Designing a minibinder for an Aquimarina BLUF domain-containing protein

The starting design is a three-helix minibinder of 65 residues that sits against a mostly helical face of its target, a BLUF domain-containing protein from Aquimarina.

Target sequence: MSKLSCAIYISKENISFTNESIIDLVDIARKANQIHQITGFIYYRQQYFLQYIEGHPDEVKQLLKQLEKDSRHTIINYFIDDQLEQRRFVEWRMGRLDNDKLIQIKFEDVILDYLYWIKKYTKANHSTNDFKNTWSMVDKLASFRNKGITIDS

Starting design: MTKEQKKIIKILFDQFVKVKENRGTPEYEAARAEFIRLIEKYTPILGMTLITDFFQVLLEYVENN

Computed backbone of the complex, before any changes:
């Protein structure tokens, strides 16, 4: 009965984020999301953000409006699903740029590249297959991250 | 897949592996940029469906390697 909403987007920075400003952004987002019961992740690499949010529909909608108005970035591509049955990320997570010194290709990198590539070949609307494939990738990421990868502090 | 498509998929996958092999090296970012360039180059030839399937295979590879 109480369906959830989720959204994923990629965006390009309009200002230069430092490691410190990313840490500050994450801390502010964690506190706000805890109050609004929003879970998900934010990932930053090479001037691009990949962010996934999930929660109650009205809260997700309001956060998306705030993210669209945020002049520090411009959203390039996004998908929204209002029929989410259960959360993919029970606790908030973020891949950090300073942790990119692990220097492996992460699920987030593949998803970011996919969403960027889809944008180049999409005109007005994403196809049903683009929608299904996007959420299939997010499902795989959630399964991988939930199998014992701890949240960086 | 045709022989040409299989050859291109191998080129893409070999470059993805090269990106993974260059982790921890100065060449990592260049290898990743080349991977993106190749994906964009071959999209008109392979089509959206095959490239999408390729991304799904990459996710499985990352999970297991």

The binder's third helix lays Phe55 against target Asp113, Tyr114 and Trp117, and Leu59 against a largely nonpolar patch around target Phe107. Its second helix also touches Trp117 and forms salt bridges from Arg32 to target Asp113 and from Glu40 to target Lys120. Its first helix rests on target Ile105. All structures and effects described here are computed, not measured.

1. What is the predicted binding consequence of F55N? Result: Decline, and a large one. Phe55 spreads its ring across target Asp113, Tyr114 and Trp117, whereas the asparagine candidate has no reliable bound arrangement. A small polar amide probably cannot replace a broad nonpolar surface beside aromatic neighbours.

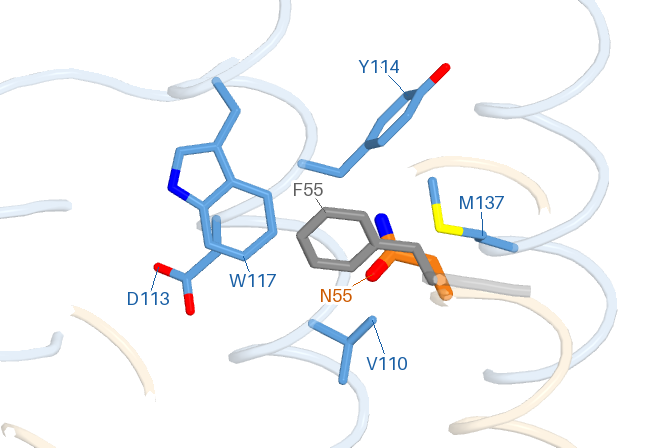
F55N, with the old side chain gray, the new one orange, and target residues including Tyr114 and Trp117 blue. Dashes in these pictures mark polar contacts in a single prediction; a bond that most other predictions lack is treated as absent in the text.

2. Is the L59Y candidate predicted to retain less affinity than the best design so far? Result: Yes, it retains less. Leu59 nestles among target Phe107, Val110, Met137 and Lys140, but with tyrosine the binder cannot be placed with confidence. The rigid, hydroxyl-tipped ring may fit this patch poorly.

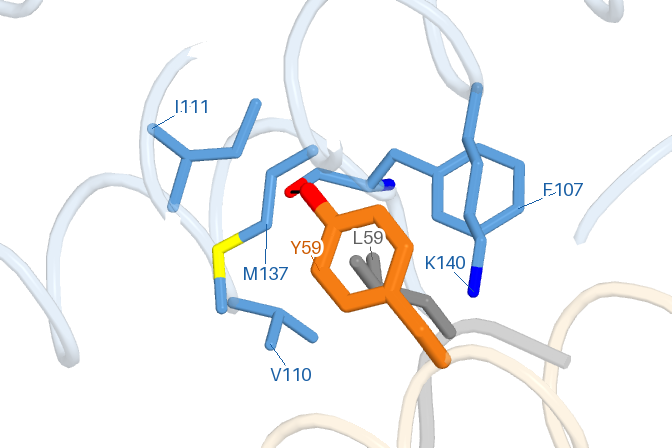
L59Y beside target Phe107, Val110, Met137 and Lys140.

3. Are K3E, E29K, T43S and T52S together expected to hurt or help binding? Result: They hurt. Beforehand, Glu29 hydrogen-bonds to target Gln46, Thr43 hydrogen-bonds to target Trp117, Thr52 touches target Tyr114 and Asn133, and Lys3 has no lasting contact. Afterwards the binder's position is uncertain. Removing the threonine methyl groups may loosen packing, but no substitution can be blamed individually.

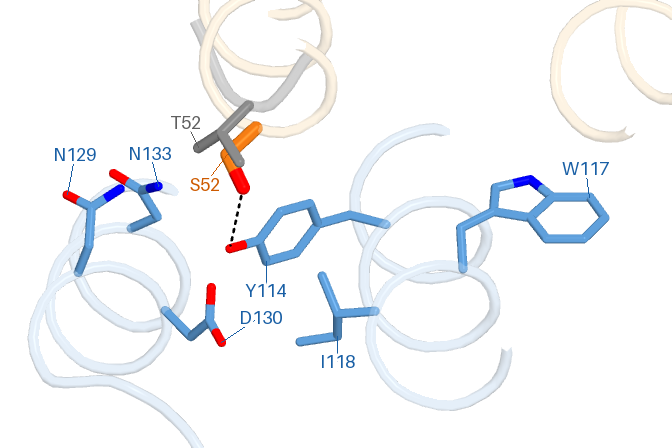
T52S near target Tyr114, Trp117 and Asn133.

4. How would you characterise the impact of F55L on the modelled bound state? Result: It is greatly destabilised. The ring's packing against target Asp113, Tyr114 and Trp117 gives way to an ill-defined complex. Since leucine is nonpolar yet fares badly, as asparagine does, the site seems to need the ring's size or flat shape.

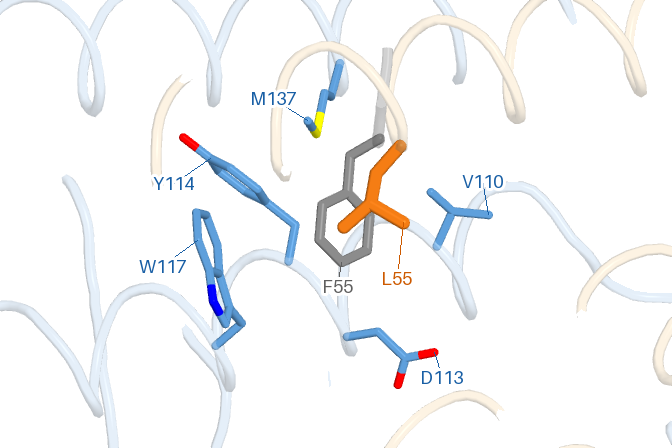
F55L laid onto the earlier design's pose, with target Asp113, Tyr114 and Trp117.

5. Is L59M predicted to give the target a stronger partner? Result: Yes, a stronger partner. Met59 keeps leucine's neighbours and also reaches target Ile111, plausibly because its longer, flexible chain follows the patch more closely. Elsewhere, binder Arg23 gains contact with target Ile105, and target Lys140 exchanges a hydrogen bond from binder Gln56 for a salt bridge with binder Glu63. L59M is carried forward.

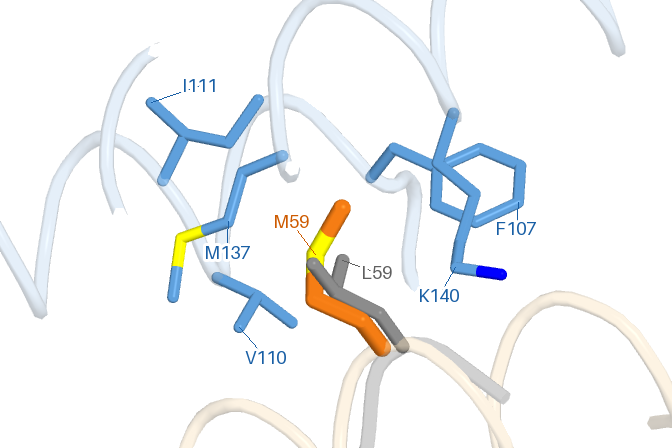
L59M among target Phe107, Val110, Ile111, Met137 and Lys140.

6. Would R23V, E29R, Q56M and M59F be a gain or a loss for computed binding? Result: A large loss. Val23 lacks arginine's salt bridge to target Asp109 and hydrogen bond to the Gln104 backbone. Met56 gives up hydrogen bonds to target Asn133 and Ser136, Arg29 only grazes target Gln46, and Phe59 keeps methionine's neighbours. The lost polar contacts may contribute, though their effects cannot be separated.

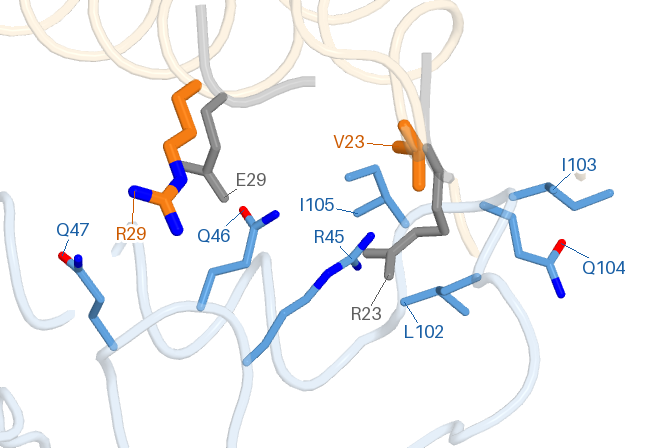
R23V and E29R near target Gln46, Ile103, Gln104 and Ile105.

7. What verdict describes the expected effect of F16S on binding? Result: Decline. Phe16, in the first helix, covers target Ile105 and Val110, while serine scarcely reaches Ile105. Binder Arg23 also loses its hydrogen bond to the target backbone. New contacts from binder Lys20 and Tyr28 apparently do not make up for the missing ring.

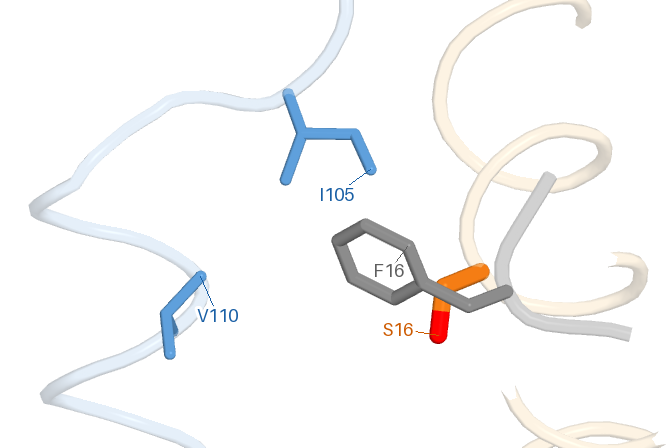
F16S beside target Ile105 and Val110.

8. Does the M59I candidate retain less predicted affinity than the best design so far? Result: Yes, it retains less. Isoleucine still touches target Phe107, Val110, Met137 and Lys140 but, like leucine, misses Ile111. Binder Gln56 also loses its hydrogen bond to target Ser136. A long, unbranched chain seems to suit position 59 better than a shorter, branched one.

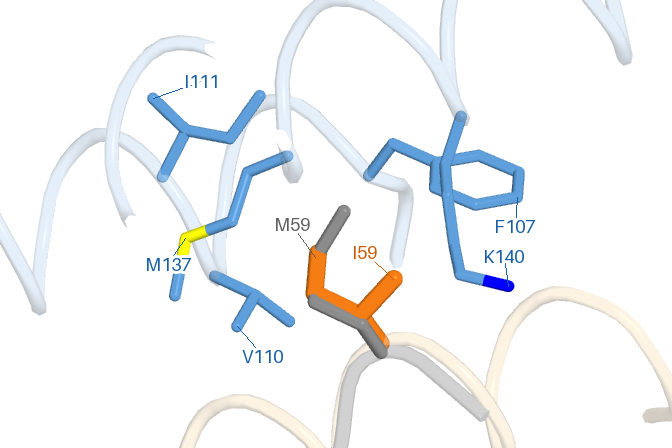
M59I with target Phe107, Ile111 and Met137.

9. Do R32E, E40K, M59F and N65M hurt or help modelled binding? Result: They hurt badly. Arg32 and Glu40 pair with target Asp113 and Lys120, Met59 fills its patch, and terminal Asn65 just brushes target Gln104. The candidate has no dependable placement. Both charge reversals would turn attraction into repulsion, a plausible cause that is not tested apart from the other substitutions.

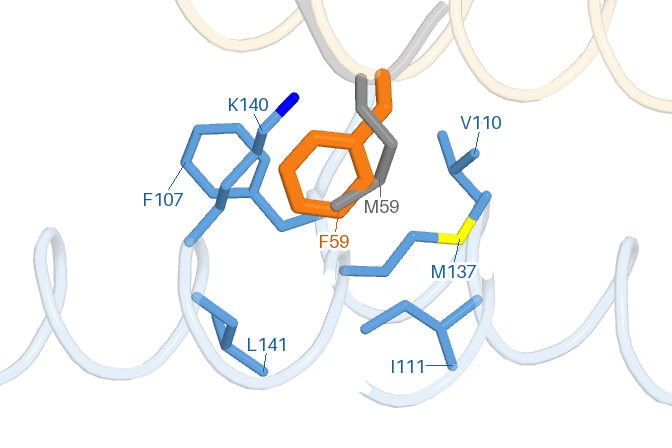
M59F among target Phe107, Ile111, Met137 and Leu141.

10. What impact do E29R, M59Y, E60N and E63K have on the predicted bound state? Result: It is strongly destabilised. Glu60 and Glu63 both pair with target Lys140 beside Met59, while Glu29 touches target Gln46. No clear binding mode survives their replacement. Removing both acids and adding a lysine near Lys140 could be costly, as could tyrosine, already unfavorable alone at position 59.

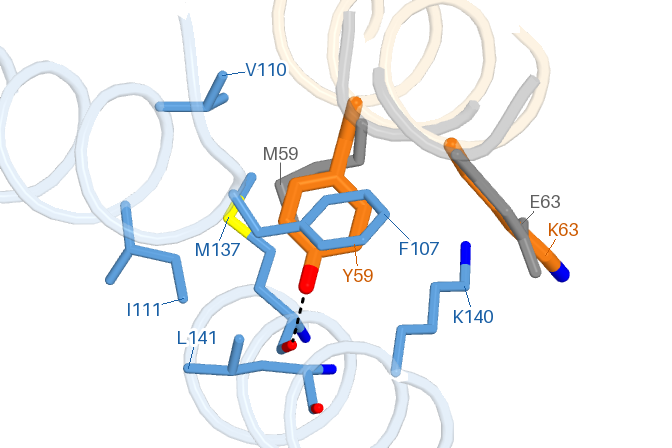
M59Y and E63K near target Phe107, Met137 and Lys140.

11. Would R23K be expected to give the target a stronger partner? Result: No, a roughly equivalent one. In the loop after the first helix, lysine reproduces arginine's packing, its salt bridge to target Asp109 and its hydrogen bond to the Gln104 backbone. Either long, positive side chain appears adequate, although binder Gln56 loses its bond to target Ser136. Arg23 stays.

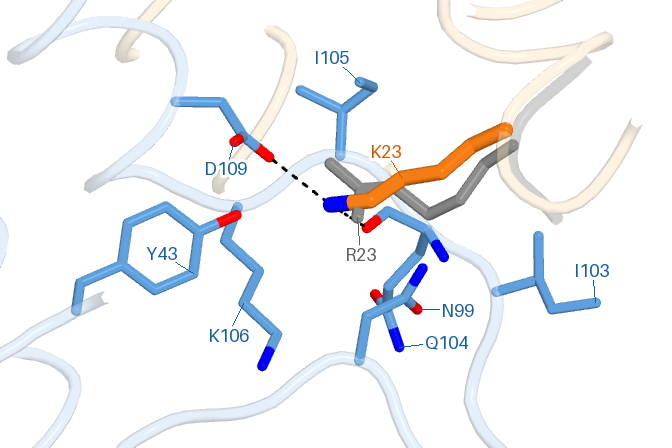
R23K beside target Gln104, Ile105 and Asp109.

12. Would R23E, Y28D, E60V and V62L be a gain or a loss for predicted binding? Result: Neither one. Glu23 faces the like charge of target Asp109, Val60 forfeits the salt bridge to target Lys140, and Leu62 loses touch with target Lys106. However, Asp28 now pairs with target Arg45, and binder Arg32 with Asp109. Gains may offset losses, and the set is not kept.

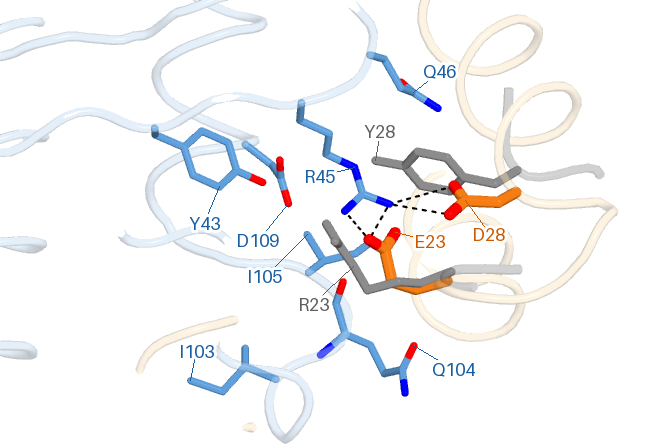
R23E and Y28D near target Arg45, Gln104 and Asp109.

13. What is the computed binding consequence of V62I? Result: Negligible. Near the end of the third helix, isoleucine keeps valine's contacts with target Ile105 and Phe107 and trades Lys106 for Val110. These similar branched side chains seem to serve about equally, so Val62 stays.

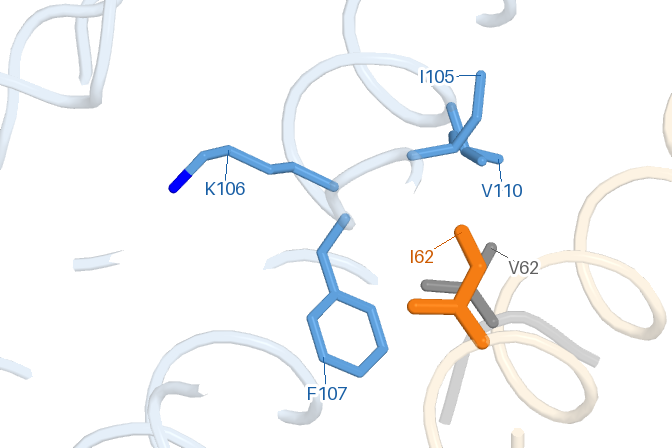
V62I with target Ile105, Lys106, Phe107 and Val110.

14. Is the T52L candidate expected to hold less affinity than the best design so far? Result: Yes, it holds less. Thr52 touches target Tyr114 and Asn133, while leucine keeps only Tyr114. Target Met137 also shifts its contact from binder Gln56 to Phe55. A compact, partly polar side chain may suit the space beside Asn133 better.

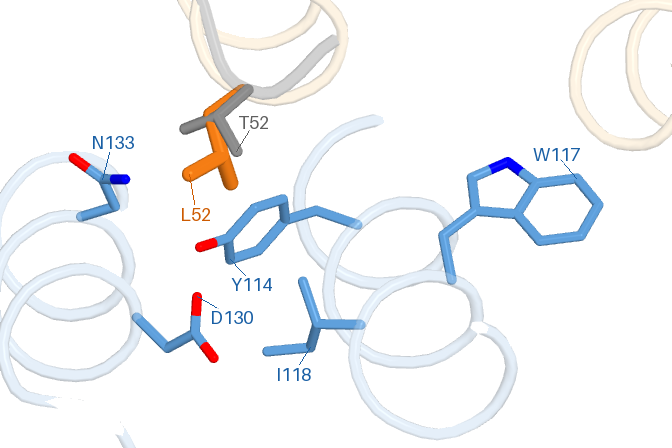
T52L near target Tyr114, Trp117 and Asn133.

15. Are R23Q, E29Q, F55L and L58W predicted to hurt or help binding? Result: They hurt greatly. The original residues engage target Asp109, Gln46, Trp117 and Val110 respectively, and the candidate has no trustworthy docked position. F55L is very damaging alone and could suffice to explain this, so little can be concluded about the others, including the bulky Trp58.

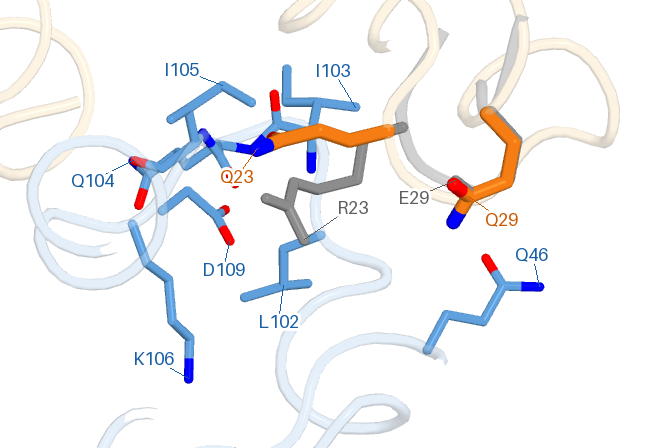
R23Q and E29Q laid onto the earlier design's pose, with target Gln46, Gln104 and Asp109.

16. How would you characterise the effect of F35V on the computed bound state? Result: It is severely destabilised. Phe35, in the second helix, makes only glancing contact with target Asp113, yet valine leaves the complex poorly defined. The contacts do not explain this. The ring may instead support the binder's own fold.

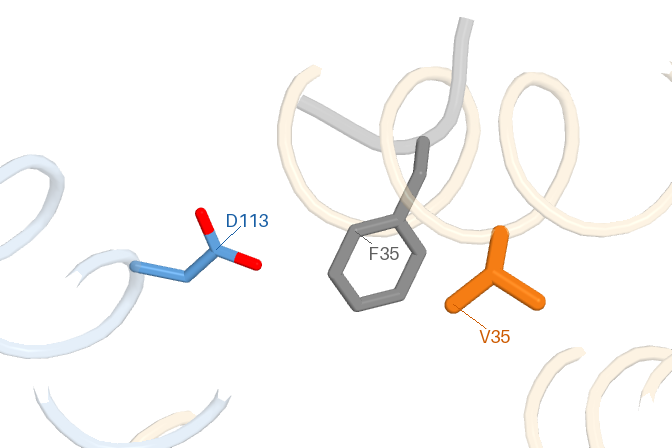
F35V beside target Asp113.

17. Does R32H give the target a stronger predicted partner than the best design so far? Result: Yes, a stronger partner. Arg32 forms a salt bridge with target Asp113 but lies close to the positive target Arg45. Histidine hydrogen-bonds to both and packs against both. Its mostly neutral ring probably relieves the repulsion while keeping a polar link. R32H is carried forward.

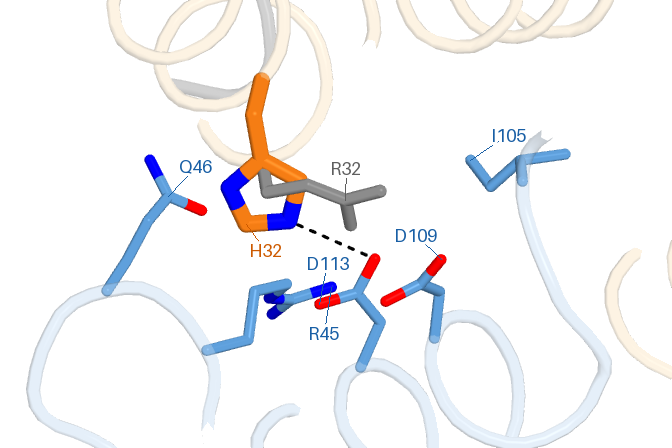
R32H with target Arg45, Asp109 and Asp113.

18. Would K20S, E29Q, M48K and T49D be a gain or a loss for modelled binding? Result: A gain. Lys48 preserves methionine's packing against target Trp117 and Tyr121, reaches Thr122 and forms a salt bridge with Asp130. Binder positions 20 and 16 lose contact with target Ile105, Gln29 only skims target Gln46, and position 49 still has no steady contact. Lys48 offers a plausible explanation, but no candidate isolates it. All four are kept.

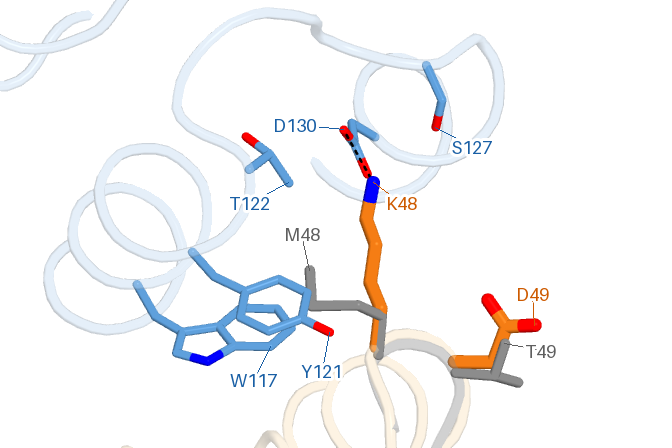
M48K and T49D near target Trp117, Tyr121, Thr122 and Asp130.

The best design overall combines K20S, E29Q, R32H, M48K, T49D and L59M, and is predicted to bind far better than the start, with a confidently modelled interface.

Final design: MTKEQKKIIKILFDQFVKVSENRGTPEYQAAHAEFIRLIEKYTPILGKDLITDFFQVLMEYVENN

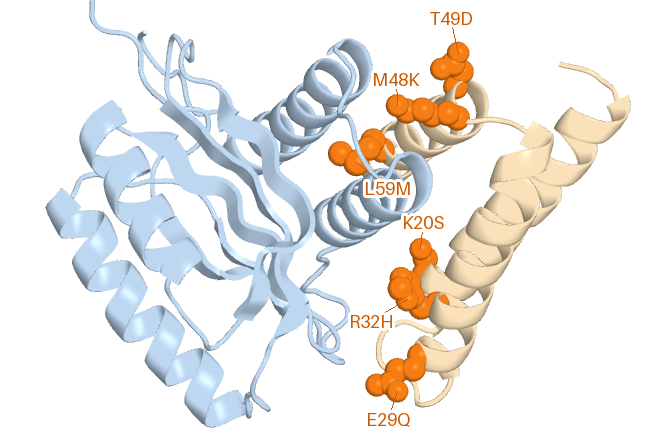
The whole final complex, with the target pale blue, the binder pale orange and the side chains that differ from the start as orange spheres.

The predictions favor a binder whose third helix presents an aromatic ring at position 55 to target Tyr114 and Trp117, and a flexible methionine at 59 to the patch around target Ile111. They also favor phenylalanine at 16 and 35, threonine at 52, and histidine at 32, where the target's Arg45 and Asp113 present opposite charges. Lysine at 48 and acids facing target Lys120 and Lys140 look suitable, though the evidence comes only from grouped substitutions, and Glu60 can be lost in one group without a net cost. Positions 23 and 62 tolerate similar side chains. The changes to avoid are shrinking the phenylalanines at 16, 35 or 55, placing leucine at 52, and putting a branched chain or tyrosine at 59.